User: A loop proline, flanked by asparagine and tyrosine, marks this site on an HTH domain-containing protein from Erysipelotrichaceae. What suits it in an antibody Fv?

Target: MSRHVFTDEQIKELNNNPYVISVTPKYVNYSEEFKKLFLKDYNDGMPPIDIFKKYGFDPDLLGEQRRHNFVKRIKRQSQRLDGFKDMRKVNSGRP

Starting Fv: VH: QVQLQQSGPELVKPGASVKISCKASGYTFTSYFMSWVKQRPGEGPEWIGRIKARTGIISSTGKFKDKATLTADKSSNTAYIHLSSLTSEDSAVYFCARGDIAFALAYWGQGTTLTVSS VL: DIQMTQSPASLSASVGEAVTITCRLSENVSDNLAWYQQKQGKSPQLLVYRASQLAEGVPSRFSGSGSGTQFSLKINSLQPEDFGTYYCQHVSFESSTFGGGTKLEIK

Co-folded model of the target and the binder:
């Protein structure tokens, strides 16, 4: 993959999303709020592509590699959190 | 320059439907969400929902889920709101507004006055 | 839906004074709050996004602050063009809510 940077227009589009702290041509810095929301939906069984859509991201704009890398990081983080806390199921809340 | 031009005023009878348009120019229409906002006289704005033409992604409040249908036509750079089963409660000014940073509504149409009168 | 209480509902002030408008929410929204100004008969205009960031072209006499459940808009040294109605807005992708408004009138 020789072309993996965001254009200026794509950077503007990504910066519209409130779950983005910052964007560089190569990197999206997501908020901690988004990471928590993503992890919750992921653990509830929602496919990653649908989670990105749910929070207003265009999955094709992000690209498969960036989505994959983000999911990989969240899985690693989730394993550490799950080791200390089983209360997420109780605290997920049902209306 | 971002410009949002809305269709003209509508006078309709209860029970009818109406379709209000918002023609966009000065930016890549398909890359941004377009929101719709309702405002009755003397009241604050109410956000209805948003649509992105490229992805077909829509979000809306539950209050308007059965009242308003959002569509977008990529070929004409036009967003639409279709309002059904109209009552006097639907009489208001309706705005389109383009989301910008943090989905804040930086660019607004001029508004379309809808009057529902028997 | 998130309950939003904007206060005061109306406010009278003189040119040159400073005023503060507040917005309180029933849930923590982090910094996902915007402020708008609306003149009678006109569309709203964005003033502040992400609680504290000034929108393009907005004079520096406007400032936003707060996070979580309480937010403020301050206007230093009011100008004649600042009179109108002000709204806060909680913004998320899935939903959005405007406050009830604060009408700012000339004293």
């Amino acid at each position: 993959m020789s072309r993996h940077v965001f254009t200026d227009e794509q950077i503007k589009e990504l910066n519209n999303n409130p779950y983005v702290i910052s964007v560089t041509p190569k990197y999206v810095n997501y908020s901690e709020e988004f990471k928590k929301l993503f992890l919750k939906d992921y653990n509830d069984g929602m496919p990653p592509i649908d989670i990105f859509k749910k929070y207003g991201f265009d999955p094709d704009l992000l690209g498969e590699q960036r989505r994959h890398n983000f999911v990989k990081r969240i899985k690693r983080q989730s394993q550490r959190l799950d080791g200390f806390k089983d209360m997420r199921k109780v605290n997920s809340g049902r209306p | 320059q971002v410009q949002l031009q809305q269709s003209g005023p509508e006078l309709v009878k209860p029970g009818a439907s109406v379709k209000i348009s918002c023609k966009a120019s000065g930016y890549t229409f398909t890359s941004y969400f377009m929101s719709w906002v309702k405002q009755r006289p003397g009241e604050g704005p109410e956000w209805i929902g948003r649509i992105k033409a490229r992805t077909g992604i829509i979000s809306s409040t539950g209050k308007f889920k059965d009242k308003a249908t959002l569509t977008a036509d990529k070929s004409s750079n036009t967003a639409y709101i279709h309002l059904s089963s109209l009552t006097s409660e639907d009489s208001a000014v309706y705005f389109c507004a383009r989301g910008d940073i943090a989905f804040a509504l930086a660019y607004w149409g001029q508004g379309t006055t809808l009057t529902v009168s028997s | 839906d998130i309950q939003m209480t904007q206060s005061p509902a109306s406010l009278s002030a003189s040119v040159g004074e400073a005023v503060t408008i507040t917005c309180r929410l029933s849930e923590n929204v982090s910094d996902n709050l915007a402020w708008y100004q609306q003149k009678q008969g006109k569309s709203p205009q964005l003033l502040v996004y992400r609680a504290s960031q000034l929108a393009e072209g907005v004079p520096s006499r406007f400032s936003g602050s707060g996070s979580g459940t309480q937010f403020s808009l301050k206007i230093n040294s009011l100008q004649p063009e600042d009179f109108g109605t002000y709204y806060c807005q909680h913004v998320s992708f899935e939903s959005s809510t405007f406050g009830g408004g604060t009408k700012l009138e000339i004293k």

Reply: Every structure and effect here comes from computed predictions rather than measurements. Numbering is sequential along each chain; binder residues carry VH or VL, and unlabelled residues are the target's. Initially, CDR-H3 meets Asn16 through Pro18, CDR-H2 pairs with Glu13 and Asp58, and CDR-L3 covers Lys54 through Gly56.

User: If the binder carries VL p.Phe93Val, does predicted binding get stronger?

Reply: No, it is predicted to weaken. VL Phe93 in CDR-L3 rests against Lys54, Tyr55 and Gly56. Valine may cover too little of that surface here, but the variant has no reliable pose to check.

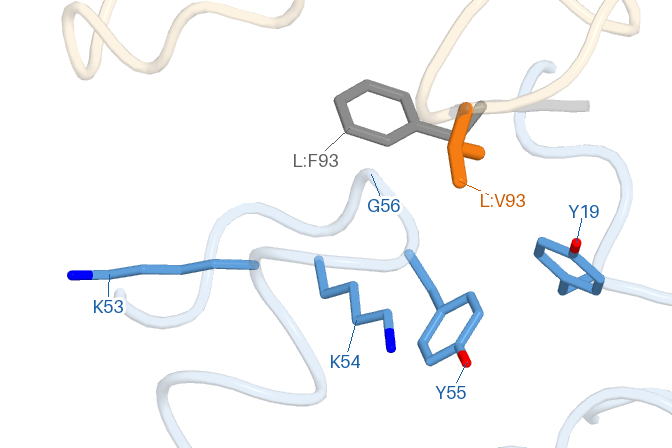
VL p.Phe93Val is shown near Lys54, Tyr55 and Gly56, with the old side chain gray, the new one orange and target residues blue. In every panel, a dashed line is a polar contact in that particular model; a bond that most other predictions lack is treated as absent in the text.

User: True or false: VH p.Phe103Ile is expected to favor binding.

Reply: False; the prediction is far worse. VH Phe103 in CDR-H3 shares a backbone hydrogen bond with Asn16 and lies against Asn17 and Pro18. Aromatic rings often pair well with proline, which may matter, though the isoleucine variant cannot be placed confidently.

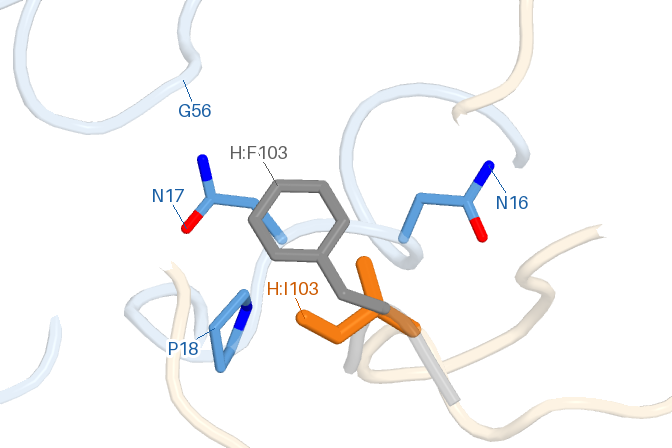
VH p.Phe103Ile appears beside Asn16, Asn17 and Pro18.

User: Briefly: VH p.Phe33Arg/VH p.Phe103Ser/VL p.Arg50Pro/VL p.Phe93Trp and binding?

Reply: Predicted binding is greatly impaired. Three phenylalanines at the interface change, and proline cannot reproduce the hydrogen bonds from VL Arg50 to the backbone of Asn17, Pro18 and Val20. The new pose is uncertain, and no single mutation can take the blame.

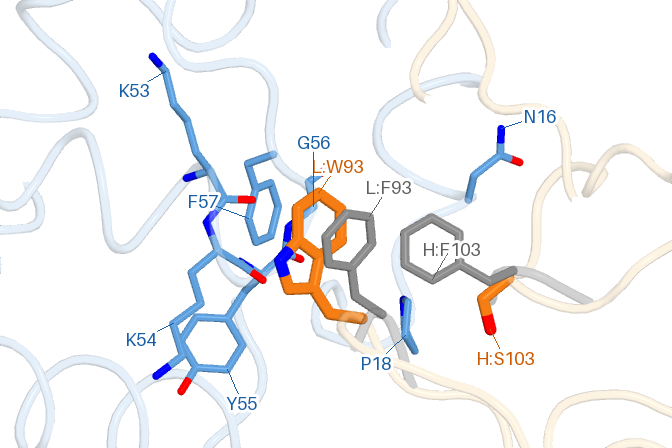
VL p.Phe93Trp/VH p.Phe103Ser is overlaid on the earlier pose near Pro18 and Tyr55.

User: Does VH p.Ala102Gln favor or disfavor binding?

Reply: Neither, in the prediction. Both residues at this CDR-H3 position touch Pro18 and hydrogen-bond to Asn16 backbone to backbone, so the longer side chain apparently adds nothing. The starting design remains the parent sequence.

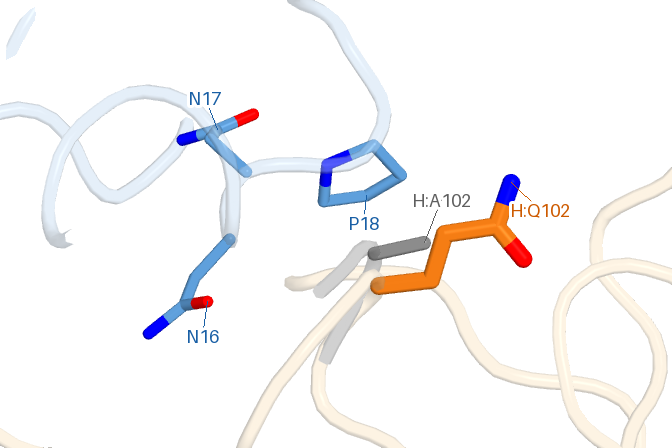
VH p.Ala102Gln is drawn with Asn16, Asn17 and Pro18.

User: With VH p.Ile101Val, does the binder become less sticky?

Reply: No, it is predicted to be stickier, and this becomes the parent sequence. The CDR-H3 side chain loses a carbon while the backbone hydrogen bond to Asn16 persists. The contacts do not explain the gain.

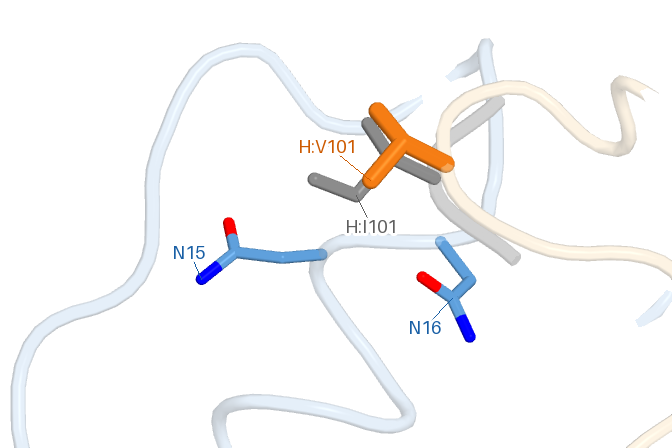
VH p.Ile101Val sits beside Asn15 and Asn16.

User: Would VH p.Ala102Gly strengthen binding?

Reply: Yes, modelled binding strengthens, and glycine is kept. It gives up alanine's contact with Pro18 but retains the backbone bond to Asn16. Meanwhile VL Glu94 gains a hydrogen bond to Tyr19 and contact with Tyr55. Removing the methyl group may let the loops settle differently.

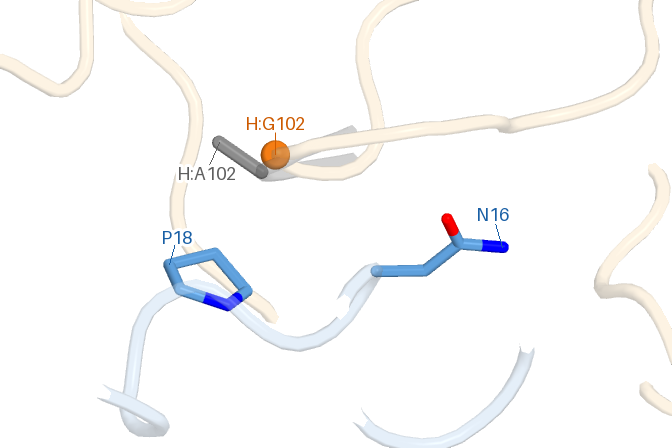
VH p.Ala102Gly is shown with Asn16 and Pro18.

User: True or false: relative to the parent sequence, VH p.Phe33Trp favors binding.

Reply: False; it is predicted to disfavor binding. Either ring at this CDR-H1 position leans on Gly56, so the extra bulk finds no new partner. Why it does worse is unclear.

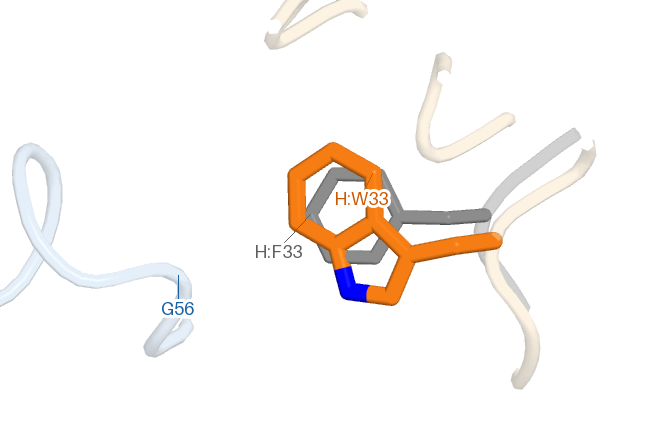
VH p.Phe33Trp appears next to Gly56.

User: In brief, what does VH p.Asp100Glu/VH p.Gly102Ala/VL p.Asp31Asn/VL p.Glu94Ser do to binding?

Reply: It sharply impairs predicted binding. VH Asp100 forms a salt bridge with Lys12, whereas glutamate only grazes Asn16. VL Ser94 loses the contacts with Tyr19 and Tyr55, and VH Ala102 restores the Pro18 contact but undoes an earlier gain. VL position 31 has no stable contact either way. Several losses may contribute.

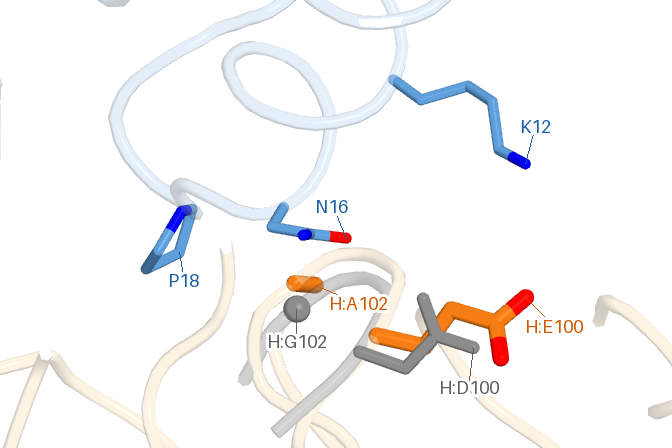
VH p.Gly102Ala/VH p.Asp100Glu is drawn with Lys12, Asn16 and Pro18.

User: Comment on whether VL p.Phe93Tyr favors binding.

Reply: It strongly disfavors computed binding. The ring keeps Lys54 and Tyr55 but trades Gly56 for Tyr19, and VL Glu94 loses its hydrogen bond to Tyr19. The added hydroxyl may force an unhelpful rearrangement.

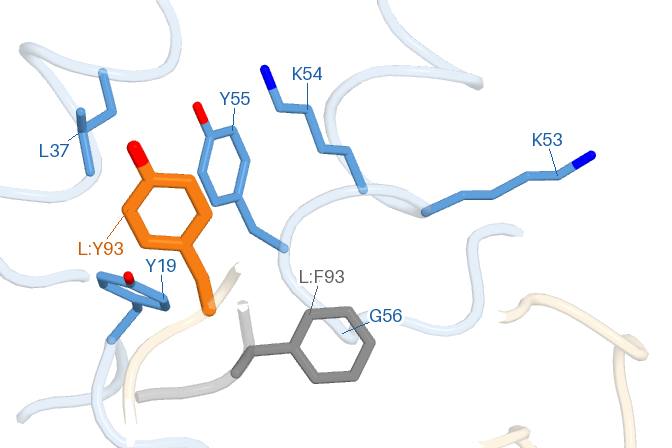
VL p.Phe93Tyr lies among Tyr19, Lys54, Tyr55 and Gly56.

User: Is the VH p.Phe33Trp/VL p.Asn32His/VL p.Phe93Val variant less sticky?

Reply: No, it is modelled as stickier and becomes the parent sequence. In CDR-L1, VL Asn32 only brushes Pro18, while histidine rests against it and hydrogen-bonds to Glu33. VL Val93 keeps Tyr55 and exchanges Lys54 and Gly56 for Pro18 and Tyr19; VH Trp33 stays on Gly56. VL Arg50 gains bonds to the target's backbone, although VL Glu94 loses both tyrosine contacts.

The tryptophan and valine each do worse alone in earlier backgrounds, suggesting that histidine or the combination matters. No variant isolates the histidine.

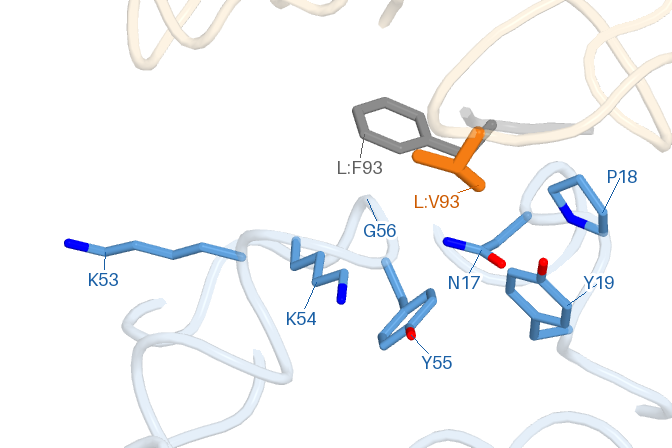
VL p.Phe93Val is shown with Pro18, Tyr19 and Tyr55.

User: If the binder carries VH p.Asp100Asn, does binding get stronger?

Reply: No, it is expected to weaken greatly. In this parent sequence the CDR-H3 aspartate only skims Asn16, as does asparagine. Its negative charge may matter, but the direct contacts offer no explanation.

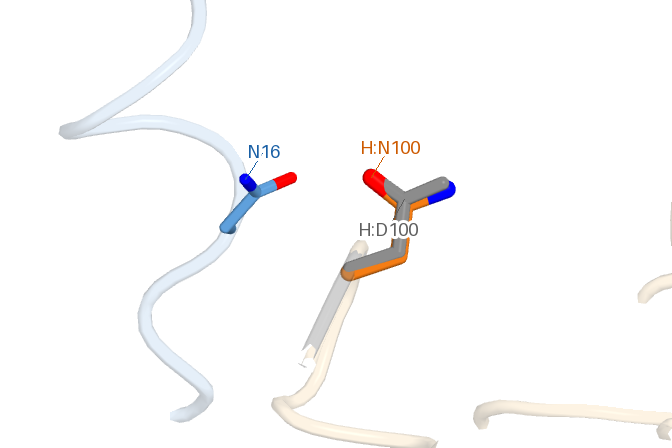
VH p.Asp100Asn appears beside Asn16.

User: True or false: VL p.Glu94Ile favors binding.

Reply: False; predicted binding is about the same, so the parent sequence stands. This CDR-L3 glutamate now forms a salt bridge with Lys54, while isoleucine lies against Lys54 and Tyr55. That packing, with hydrogen bonds gained from VH Thr28 and VH Ser31 to Glu9, may offset the lost charge pair.

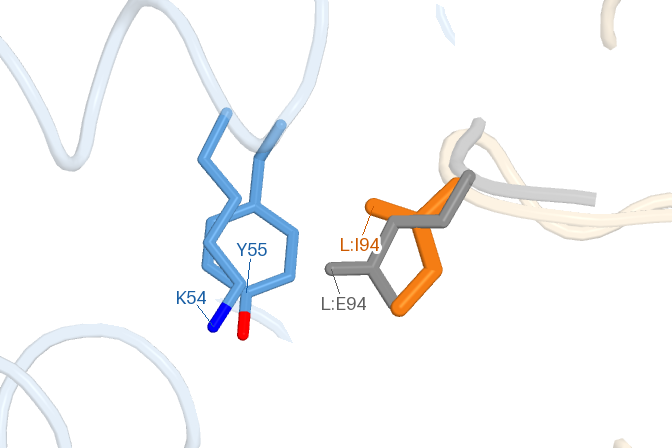
VL p.Glu94Ile is drawn with Lys54 and Tyr55.

User: Briefly: VH p.Tyr32Pro and binding?

Reply: Computed binding is severely impaired. VH Tyr32 lightly touches Glu9, Lys12 and Asn16; proline makes no lasting contact. VL Arg50 also loses bonds to the Pro18 and Val20 backbone, and VL Val93 leaves Pro18. Proline may distort CDR-H1 and shift the whole interface.

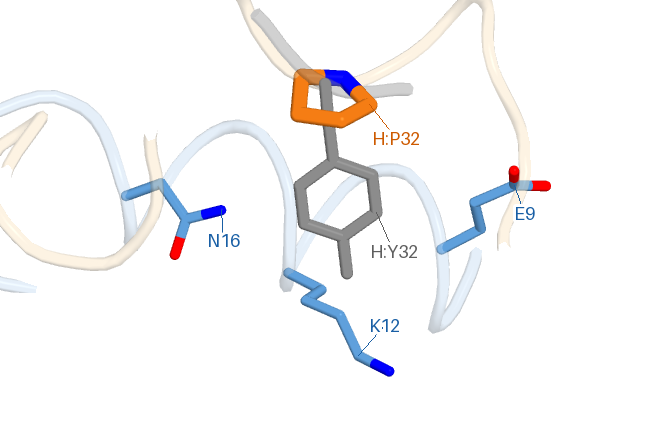
VH p.Tyr32Pro is shown near Glu9, Lys12 and Asn16.

User: Does VL p.Ser30His/VL p.Ser92Ile/VL p.Glu94Ile/VL p.Ser96Asp favor or disfavor binding?

Reply: It favors predicted binding, and all four mutations carry forward. VL His30 hydrogen-bonds to Glu33, which serine hardly reaches. VL Ile92 turns a glancing contact with Tyr19 into a backbone hydrogen bond. VL Ile94 again trades the salt bridge for Tyr55 packing, and VL position 96 still has no stable contact. Elsewhere, VH Trp33 bonds to the Gly56 backbone and the Glu9 bonds reappear.

Since VL p.Glu94Ile is neutral alone, the gain probably needs at least one of its companions.

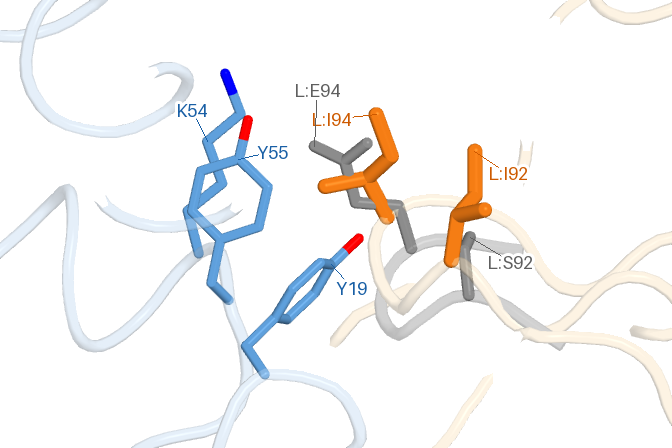
VL p.Glu94Ile/VL p.Ser92Ile appears with Tyr19, Lys54 and Tyr55.

User: With VH p.Arg54Leu/VH p.Ile57Arg/VL p.Ile94Leu, does the binder become less sticky?

Reply: Yes, far less sticky by prediction. Leucine cannot replace the salt bridges from VH Arg54 to Glu13 and Asp58, and arginine brings positive charge where VH Ile57 meets Lys53. These CDR-H2 changes seem likelier causes than the conservative VL swap beside Lys54 and Tyr55, but none is isolated and no dependable pose emerges.

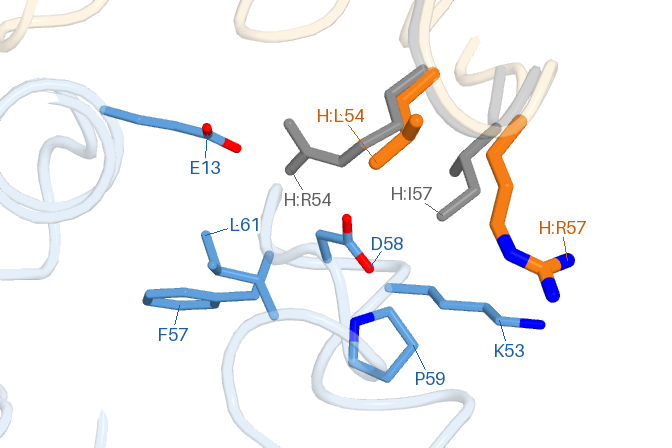
VH p.Ile57Arg/VH p.Arg54Leu is overlaid on the earlier pose near Glu13, Lys53 and Asp58.

User: Would VL p.Val93Trp make binding stronger?

Reply: No, modelled binding weakens. Valine nestles against Pro18, Tyr19 and Tyr55, whereas tryptophan merely grazes Tyr19. VH Trp33, VL His32 and VL Arg50 lose contacts too, suggesting that the large ring does not fit.

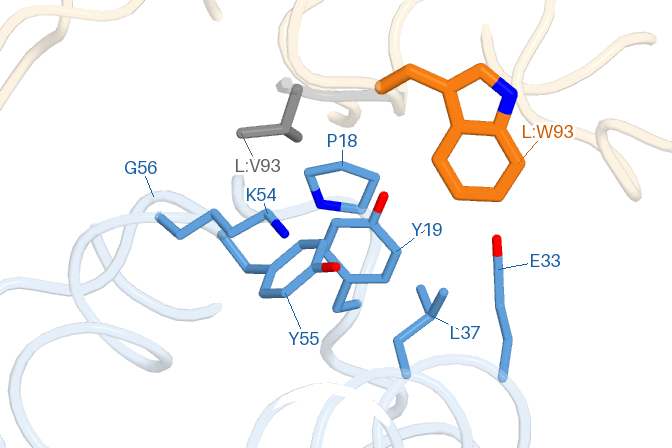
VL p.Val93Trp is drawn among Pro18, Tyr19 and Tyr55.

User: Which design is best overall?

Reply: The one carrying VH p.Phe33Trp/p.Ile101Val/p.Ala102Gly and VL p.Ser30His/p.Asn32His/p.Ser92Ile/p.Phe93Val/p.Glu94Ile/p.Ser96Asp. It is predicted to bind far better than the start, with a confidently modelled interface.

Final Fv: VH: QVQLQQSGPELVKPGASVKISCKASGYTFTSYWMSWVKQRPGEGPEWIGRIKARTGIISSTGKFKDKATLTADKSSNTAYIHLSSLTSEDSAVYFCARGDVGFALAYWGQGTTLTVSS VL: DIQMTQSPASLSASVGEAVTITCRLSENVHDHLAWYQQKQGKSPQLLVYRASQLAEGVPSRFSGSGSGTQFSLKINSLQPEDFGTYYCQHVIVISDTFGGGTKLEIK

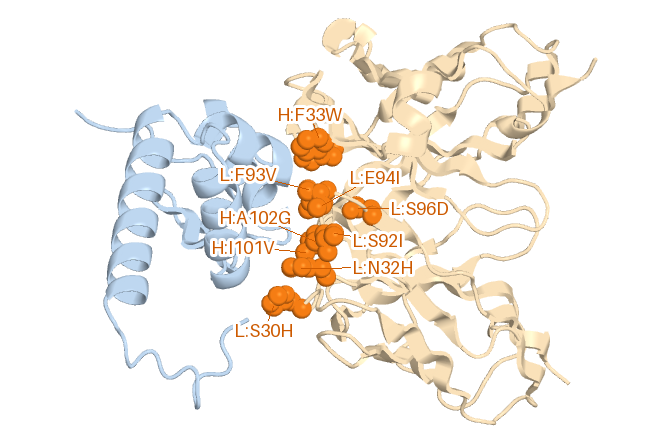
The whole complex shows the target pale blue, the binder pale orange and side chains that differ from the start as orange spheres.

User: What does this target want from a binder?

Reply: The predictions favor a CDR-H3 that makes backbone hydrogen bonds with Asn16, using compact VH Val101 and VH Gly102, with aromatic VH Phe103 against Pro18 and VH Asp100 retained. Basic VH Lys52 and VH Arg54 complement the acidic patch of Glu13 and Asp58.

In combination, they favor VL His30 and VL His32 as hydrogen-bond partners for Glu33, branched aliphatic residues at VL 92 to 94 along Pro18, Tyr19, Lys54 and Tyr55, and VH Trp33 over Gly56. They disfavor proline at VH 32, losing the ring at VH 103, tyrosine or tryptophan at VL 93, and probably removing the charge at VH 54. Context matters: VH Trp33 and VL Val93 are favored only alongside other mutations.